The target is a predicted transcriptional regulator from Bacillales with HTH and PUA-like domains; this sequence may be only one domain of it.

Target: MQNEIFISIKPVYCKKIKERKKLNEFRNYKPKNQIKRFWIYESSPTSALKYIADVSLPIEYPNKVEELADGDDRFNNGENGKYAFYIERLFQLEIPIELKELKSDFSFTPPQGFAYTSTYPNLVDFVENKIRLNRVF

Starting minibinder, 69 residues: QSPEERAREAREEIRENGNPTPAFVRELMERFGVDPAEFAEALKSVGELTPDQEIAVIIALEEADPDVE

This is the structural model for those sequences.
């Protein structure tokens, strides 16, 4: 079942997620399948696959999130995406995989929106079998 | 001129540039009036860029991409 996706997140927001200053990932869309896990490519200047996050079922605007962290109030005002995915747990790849290696070794292109992990089975297999994950929270 | 034709012309200029920087690619998108999302989609249909050219385009798109918080 396709319930895991790659997404791209800017470094400033990845930092806030890691520090629990951002609790929800906000998107204008949701995949048709229920998503339980984000594989997070941190965009420029980092440009690397860096995190895996376990996420909740999304809250769809105009349903509201609890206003606890950055972006929550704007979401509740309809000004910050249509779907809010609460980030329940975060793991960091002990060795991030940089964009050059992602392209050359796995034919991976960071998605504009999302891509199911089944699109890149060799990358998924490599991370699951070769990369240690460190629990951040 | 259609968005696809503009993207094609920008891609040709990237191909001719050899080893472009992400900043050069962003300037091209602005010059040709190409929306980043349409540019990214057009590039998927033609794999004629070198790996370094593709990386420069990817980084330029990341830097141009508006983000919800």
């Amino acid at each position: 079942m396709q319930n895991e996706i790659f997404i791209s997140i800017k470094p400033v927001y990845c930092k806030k997620i890691k520090e629990r200053k951002k609790l929800n990932e906000f998107r204008n869309y949701k995949p048709k399948n229920q998503i339980k896990r984000f594989w997070i490519y941190e965009s420029s200047p980092t440009s690397a696959l860096k995190y895996i996050a376990d996420v909740s079922l999304p809250i769809e605007y105009p349903n509201k999130v609890e206003e606890l962290a950055d972006g929550d109030d704007r979401f509740n005002n309809g000004e910050n995406g249509k779907y809010a995915f609460y980030i329940e747990r975060l793991f960091q790849l002990e060795i991030p995989i940089e964009l050059k290696e992602l392209k050359s070794d796995f034919s991976f292109t960071p998605p504009q929106g999302f891509a199911y992990t089944s699109t890149y089975p060799n990358l998924v297999d490599f991370v699951e079998n070769k990369i240690r994950l460190n629990r951040v929270f | 001129q259609s968005p696809e034709e503009r993207a094609r012309e920008a891609r040709e200029e990237i191909r001719e540039n050899g080893n472009p920087t992400p900043a050069f690619v962003r300037e091209l998108m602005e010059r040709f009036g190409v929306d980043p999302a349409e540019f990214a989609e057009a590039l998927k249909s033609v794999g004629e860029l070198t790996p370094d050219q593709e990386i420069a385009v990817i980084i330029a798109l990341e830097e141009a991409d508006p983000d919800v918080e």

The site includes a target helix bearing L99, K100 and K103, polar residues Y41 and S44, and a region around K10, Y13 and F26. The binder meets it with its fourth helix and the tail that follows. All structures and binding outcomes here come from computation, not measurement.

Each candidate is made from, and compared with, the working design, the best so far.

## Candidate 1

Binder P51, in helix 4, makes no lasting contact. E69, in the tail, touches target Y13, G71 and K22 and forms a salt bridge with R74, but lies near the like-charged D70. What does P51L/E69S do?

Result: It ranks higher and becomes the working design. L51 lies against target K100 and K103, binder D52 gains a salt bridge to K100, and S69 keeps the Y13 and K22 contacts. Covering the lysines' hydrocarbon stems may help, as may removing repulsion with D70.

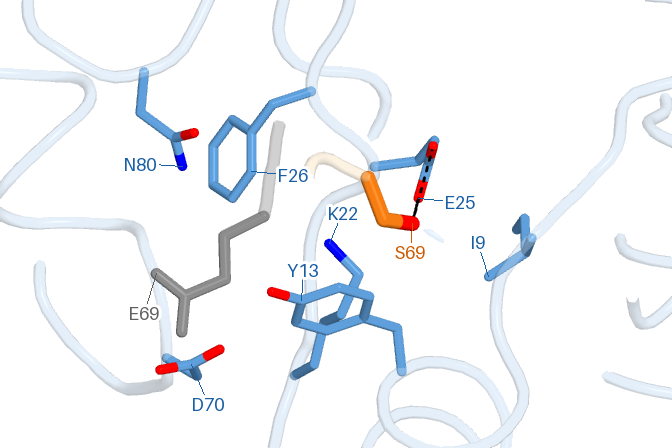
E69S near target Y13, K22 and D70, with the old side chain gray, the new one orange and target residues blue. Here and below, any dashes link polar atoms that lie close in one sampled model; the text goes by what most predictions agree on, which may be fewer bonds.

## Candidate 2

Binder D67, in the tail, forms a salt bridge with target K10. How does the longer acid of D67E fare?

Result: Predicted affinity holds level, so D67 stays. E67 instead touches and hydrogen-bonds to target Y13, apparently an even trade.

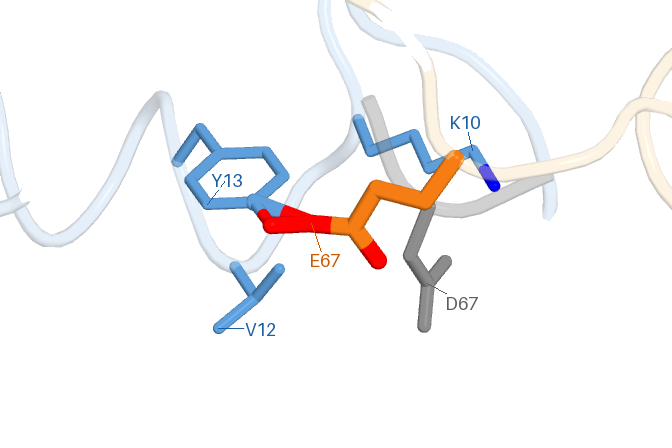
D67E with target K10, V12 and Y13.

## Candidate 3

Binder L51 touches target K100 and K103, while I58, two turns along, rests against L99, K103 and P110. What follows from L51P/I58A?

Result: The candidate ranks worse, and its placement on the target is uncertain. Both replacements remove nonpolar surface, which probably weakens the helix's hold.

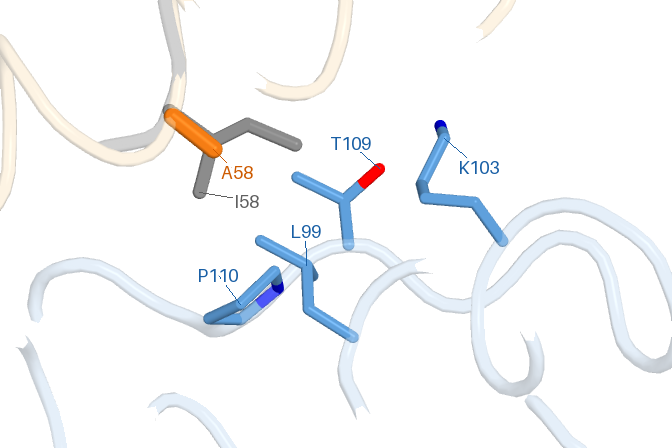
I58A, laid onto the earlier design's pose, with target L99, K103 and P110.

## Candidate 4

Binder P36, in helix 3, has no stable target contact, and D67 pairs with target K10. Does P36H/D67Y change the ranking?

Result: It stays about the same, and neither replacement is kept. H36 hydrogen-bonds to target Q112, while Y67 only grazes K10. The new bond may offset the lost salt bridge.

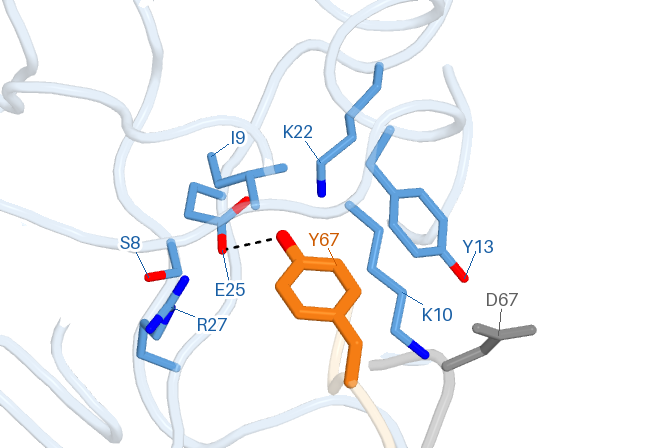
D67Y with target I9, K10 and Y13.

## Candidate 5

Binder I55, in helix 4, sits against target L99 and K100. What happens with I55Y?

Result: Predicted affinity falls sharply, and no reliable binding arrangement emerges. The long, polar-tipped ring probably fits poorly where a compact aliphatic side chain sat.

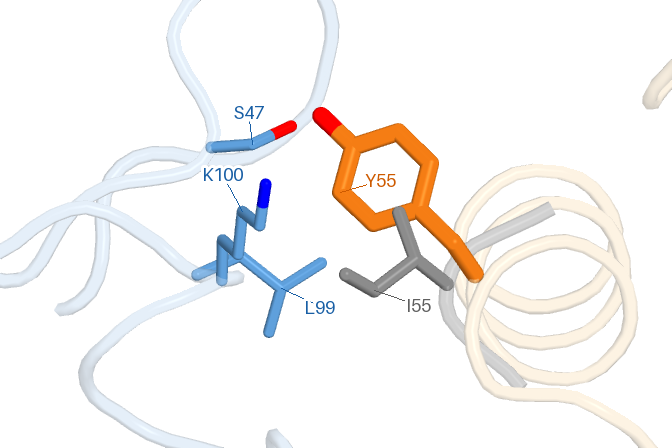
I55Y with target S47, L99 and K100.

## Candidate 6

Binder L61, in helix 4, has no persistent contact, and the backbone of tail residue D65 hydrogen-bonds to target K10. How does L61I/D65T compare?

Result: The pair is predicted to boost binding and is carried forward. Both new residues brush target Q112, and T65 also brushes K10. Such faint contacts do not explain the gain.

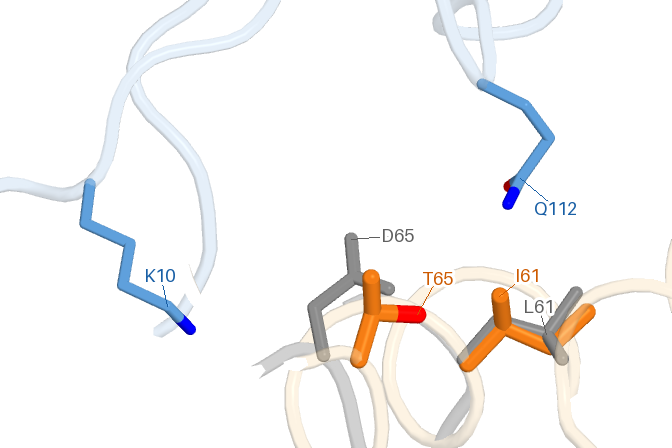
L61I/D65T with target K10 and Q112.

## Candidate 7

In helix 4, binder D52 forms a salt bridge with target K100, and E63 both touches and hydrogen-bonds to S44. What is the effect of D52S/E63D?

Result: It ranks lower. S52 loses the salt bridge, the shorter D63 retains only the hydrogen bond, and binder L51 loses a contact with target S104. Lost charge pairing or reduced reach could each be responsible.

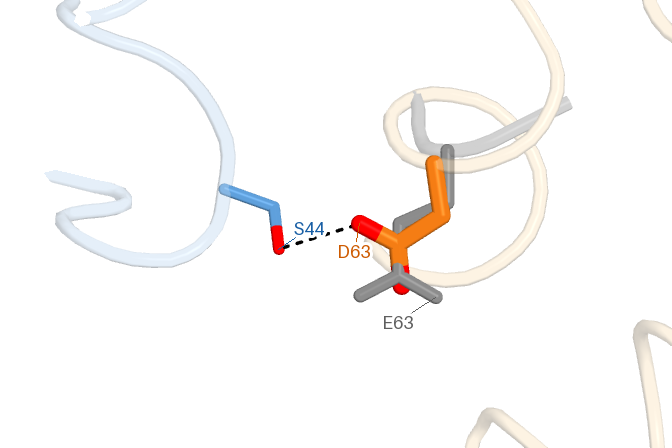
E63D with target S44.

## Candidate 8

Binder V68, in the tail, has no consistent target contact in the working design. What does V68A do?

Result: The ranking is essentially unchanged. A68 just skims target N80, and the valine seems to have offered little to lose.

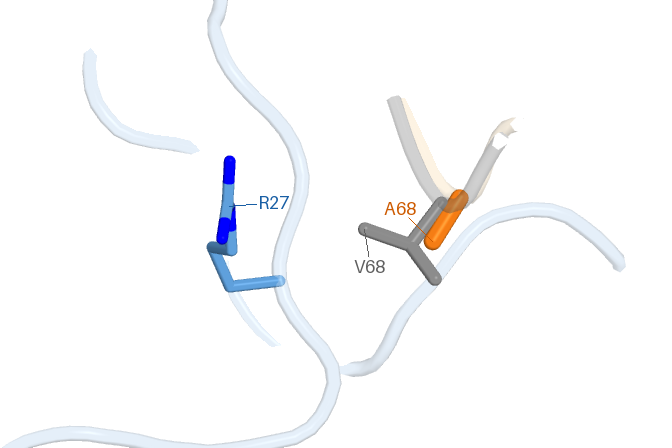
V68A with target R27.

## Candidate 9

Binder V68 is still in place, without a lasting contact. What about the larger side chain of V68I?

Result: Predicted affinity hardly moves, so valine remains. I68 reaches target F26 and R27, a reminder that added contact need not improve a design.

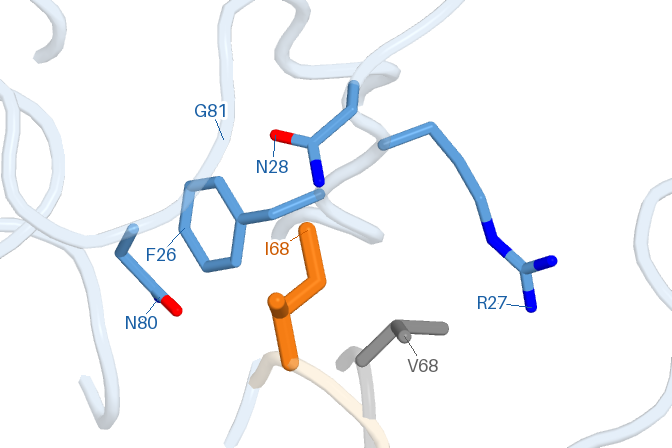
V68I with target F26, R27 and N28.

## Candidate 10

Binder L51 lies along target K100, K103 and S104, and I58 meets L99, K103 and P110. How does L51R/I58N rank?

Result: Far lower, with no dependable placement on the target. Arginine would bring positive charge to the lysines, and asparagine a polar amide to a largely nonpolar patch. Either could be costly.

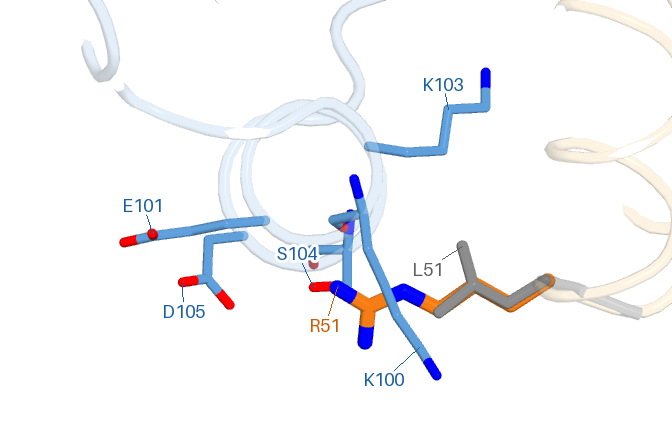
L51R, laid onto the earlier design's pose, with target K100, K103 and S104.

## Candidate 11

Binder L51 and I55 together cover target L99, K100, K103 and S104. What comes of L51P/I55D?

Result: The pair is predicted to diminish binding greatly, and the complex cannot be modelled with confidence. Proline gives up leucine's reach, and aspartate would put a charge against target L99. Since the starting design also had proline at 51, I55D is the stronger suspect, though it is not isolated.

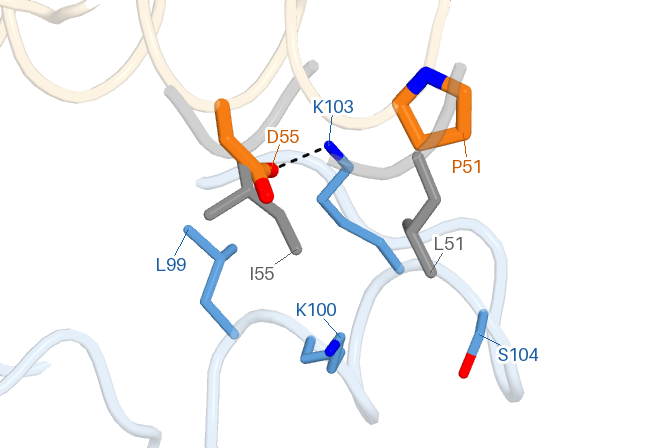
L51P/I55D with target L99, K100, K103 and S104.

## Candidate 12

Binder D67 now rests against target K10 and Y13. How does the neutral amide of D67Q fare?

Result: Predicted affinity rises, and Q67 joins the working design. It hydrogen-bonds to the backbone of target S8 and K10 and lies against I9 and K10. Binder V68 now touches target F26, and S69 forms a backbone-to-backbone hydrogen bond with it.

The tail seems better seated. Length alone is an unlikely cause, since glutamate gave no gain; unlike glutamate, the amide can donate hydrogen bonds to backbone carbonyls.

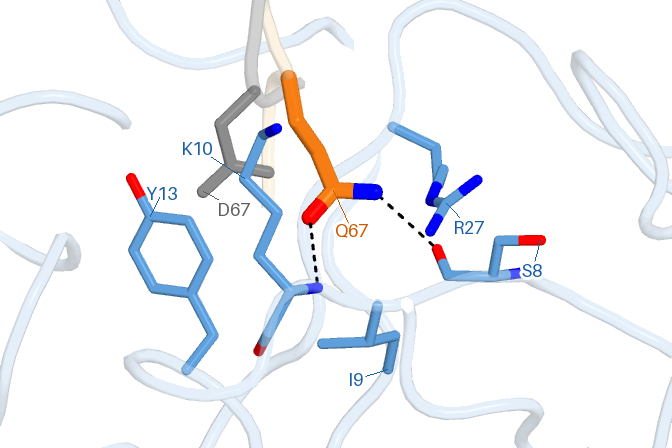
D67Q with target S8, I9 and K10.

## Candidate 13

Binder I58 contacts target L99, K103 and P110, while I59 only brushes S44, S47 and L99. What do the conservative replacements I58L/I59V do?

Result: The candidate ranks worse. L58 keeps only L99, and V59 stays as peripheral as I59, although binder E62 gains a hydrogen bond to target S47. The lost contacts suggest that shape matters at 58, but the two replacements are not separated.

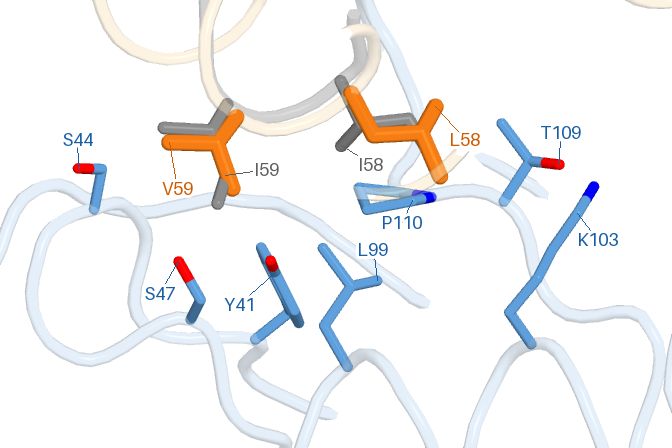
I58L/I59V with target S47, L99, K103 and P110.

## Candidate 14

Binder V46 and E48 sit in the loop before helix 4, neither in regular contact with the target. What is the outcome of V46D/E48G?

Result: It ranks better, and both replacements are retained. Neither new residue engages the target, so contacts offer no explanation. An effect on the loop's shape is possible.

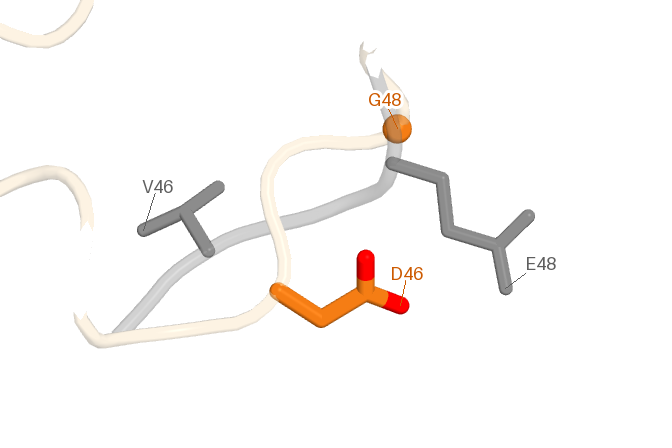
V46D/E48G, with the old binder laid onto the new pose and no target residue close enough to draw.

## Candidate 15

Binder L51 rests on target K100 and K103. What does L51Y do there?

Result: Predicted affinity falls steeply. Y51 touches target S104 instead of the lysines. The tail shifts too: binder Q67 and S69 lose hydrogen bonds to target S8 and E25, while V68 meets N80 and S69 bonds to R74 and N80. The ring may fit poorly enough to disturb the whole interface.

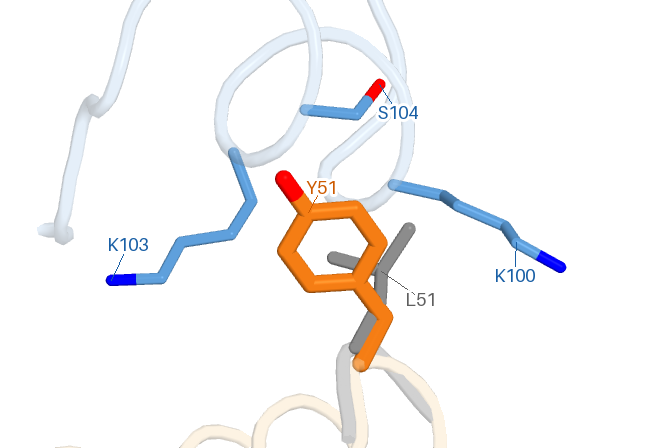
L51Y with target K100, K103 and S104.

## Candidate 16

Binder A40, in helix 3, touches target Q112. S69 contacts target Y13 and hydrogen-bonds to K22, E25 and F26. How does A40E/S69H compare?

Result: This one ranks lower, even though E40 adds a hydrogen bond to target Q112. H69 keeps Y13 and K22 but exchanges E25 and F26 for R74 and N80, and binder Q67 loses target S8 and I9. The larger residue at 69 may unseat the tail.

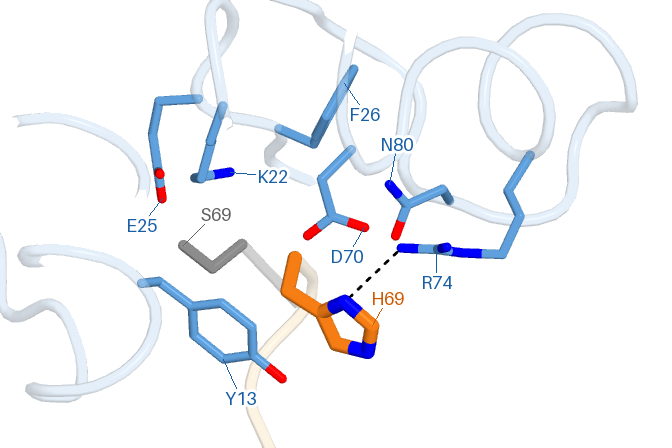
S69H with target Y13, E25, F26, R74 and N80.

## Candidate 17

Binder I59 lightly touches target S44, S47 and L99, and S69 retains its contacts with Y13, K22, E25 and F26. What follows from I59R/S69I?

Result: The pair is predicted to diminish binding and is dropped. R59 reaches target S44 and hydrogen-bonds to S47. I69 gives up E25 and F26 for D70, R74 and N80, while binder Q67 loses its bond to target S8 and touches Y13. The resemblance to H69 points to bulk at 69, though R59 may contribute.

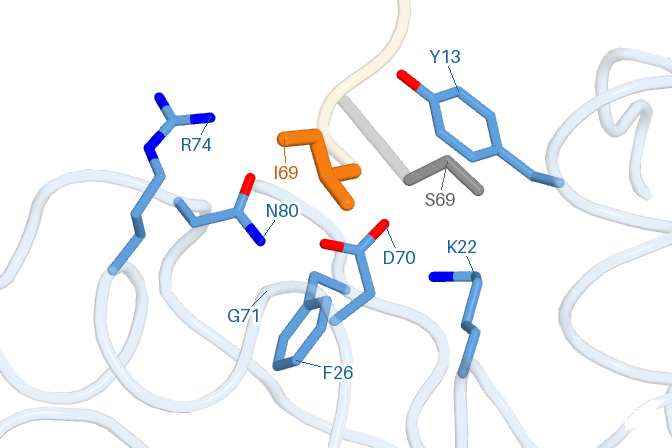
S69I with target Y13, F26, D70, R74 and N80.

## Candidate 18

Binder R11, in helix 1, makes no lasting contact. Q67 lies against target I9 and K10 and bonds to the backbone of S8 and K10. What does R11F/Q67Y do?

Result: It ranks higher and becomes the working design. F11 stays out of contact, Y67 rests on target I9 and K10 without those hydrogen bonds, and binder E54 gains contact with target K103. Tyrosine only grazed K10 in candidate 4, so its fit may depend on the intervening changes. An indirect benefit from F11 is also possible.

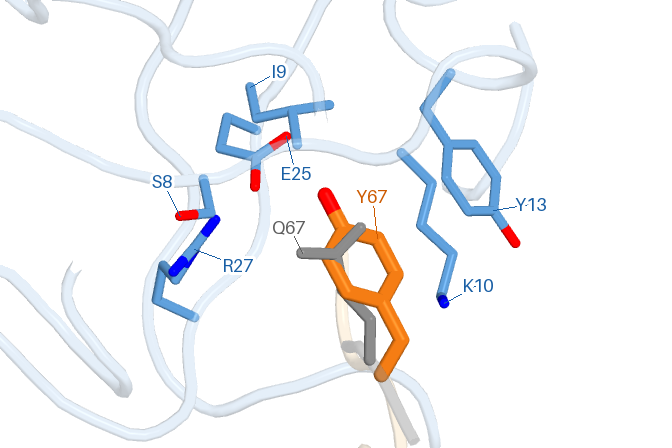
Q67Y with target S8, I9, K10 and Y13.

## The final design

The best design overall is candidate 18, which carries R11F/V46D/E48G/P51L/L61I/D65T/D67Y/E69S relative to the start. It ranks far above the starting design, and its interface is predicted with confidence.

Final sequence: QSPEERAREAFEEIRENGNPTPAFVRELMERFGVDPAEFAEALKSDGGLTLDQEIAVIIAIEEATPYVS

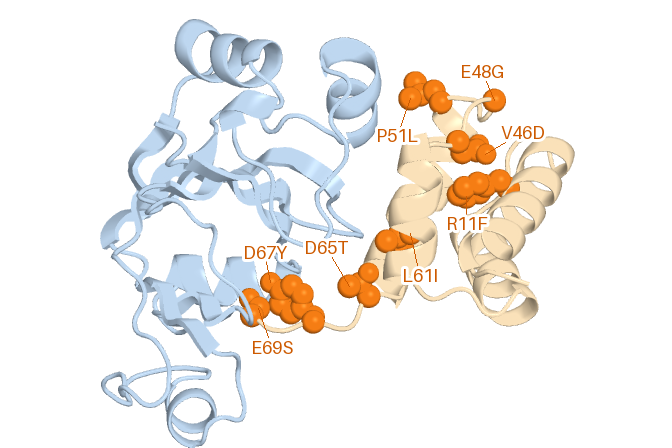
The final complex, with the target pale blue, the binder pale orange and side chains that differ from the start as orange spheres.

## What the target wants

The predictions favor aliphatic side chains on one face of binder helix 4: leucine at 51 and isoleucine at 55 and 58, covering target L99, P110 and the stems of K100 and K103. Acids flank this patch, with binder D52 and E54 pairing with those lysines. Further along, binder E62 hydrogen-bonds to target Y41, S44 and S47, and E63 to S44, although E54 and E62 are never varied.

In the tail, the predictions favor glutamine or tyrosine at 67 when it reaches target I9 and K10, and a small serine at 69 that bonds to E25 and F26. Position 68 tolerates alanine, valine or isoleucine. The replacements at 11, 46, 48, 61 and 65 accompany gains without a clear interface role.

The clearest thing to avoid is tyrosine at 51 or 55, each heavily penalized on its own. Paired replacements also argue, less directly, against proline or arginine at 51, aspartate at 55, replacing I58, shortening or removing the acids at 52 and 63, and bulky residues at 69.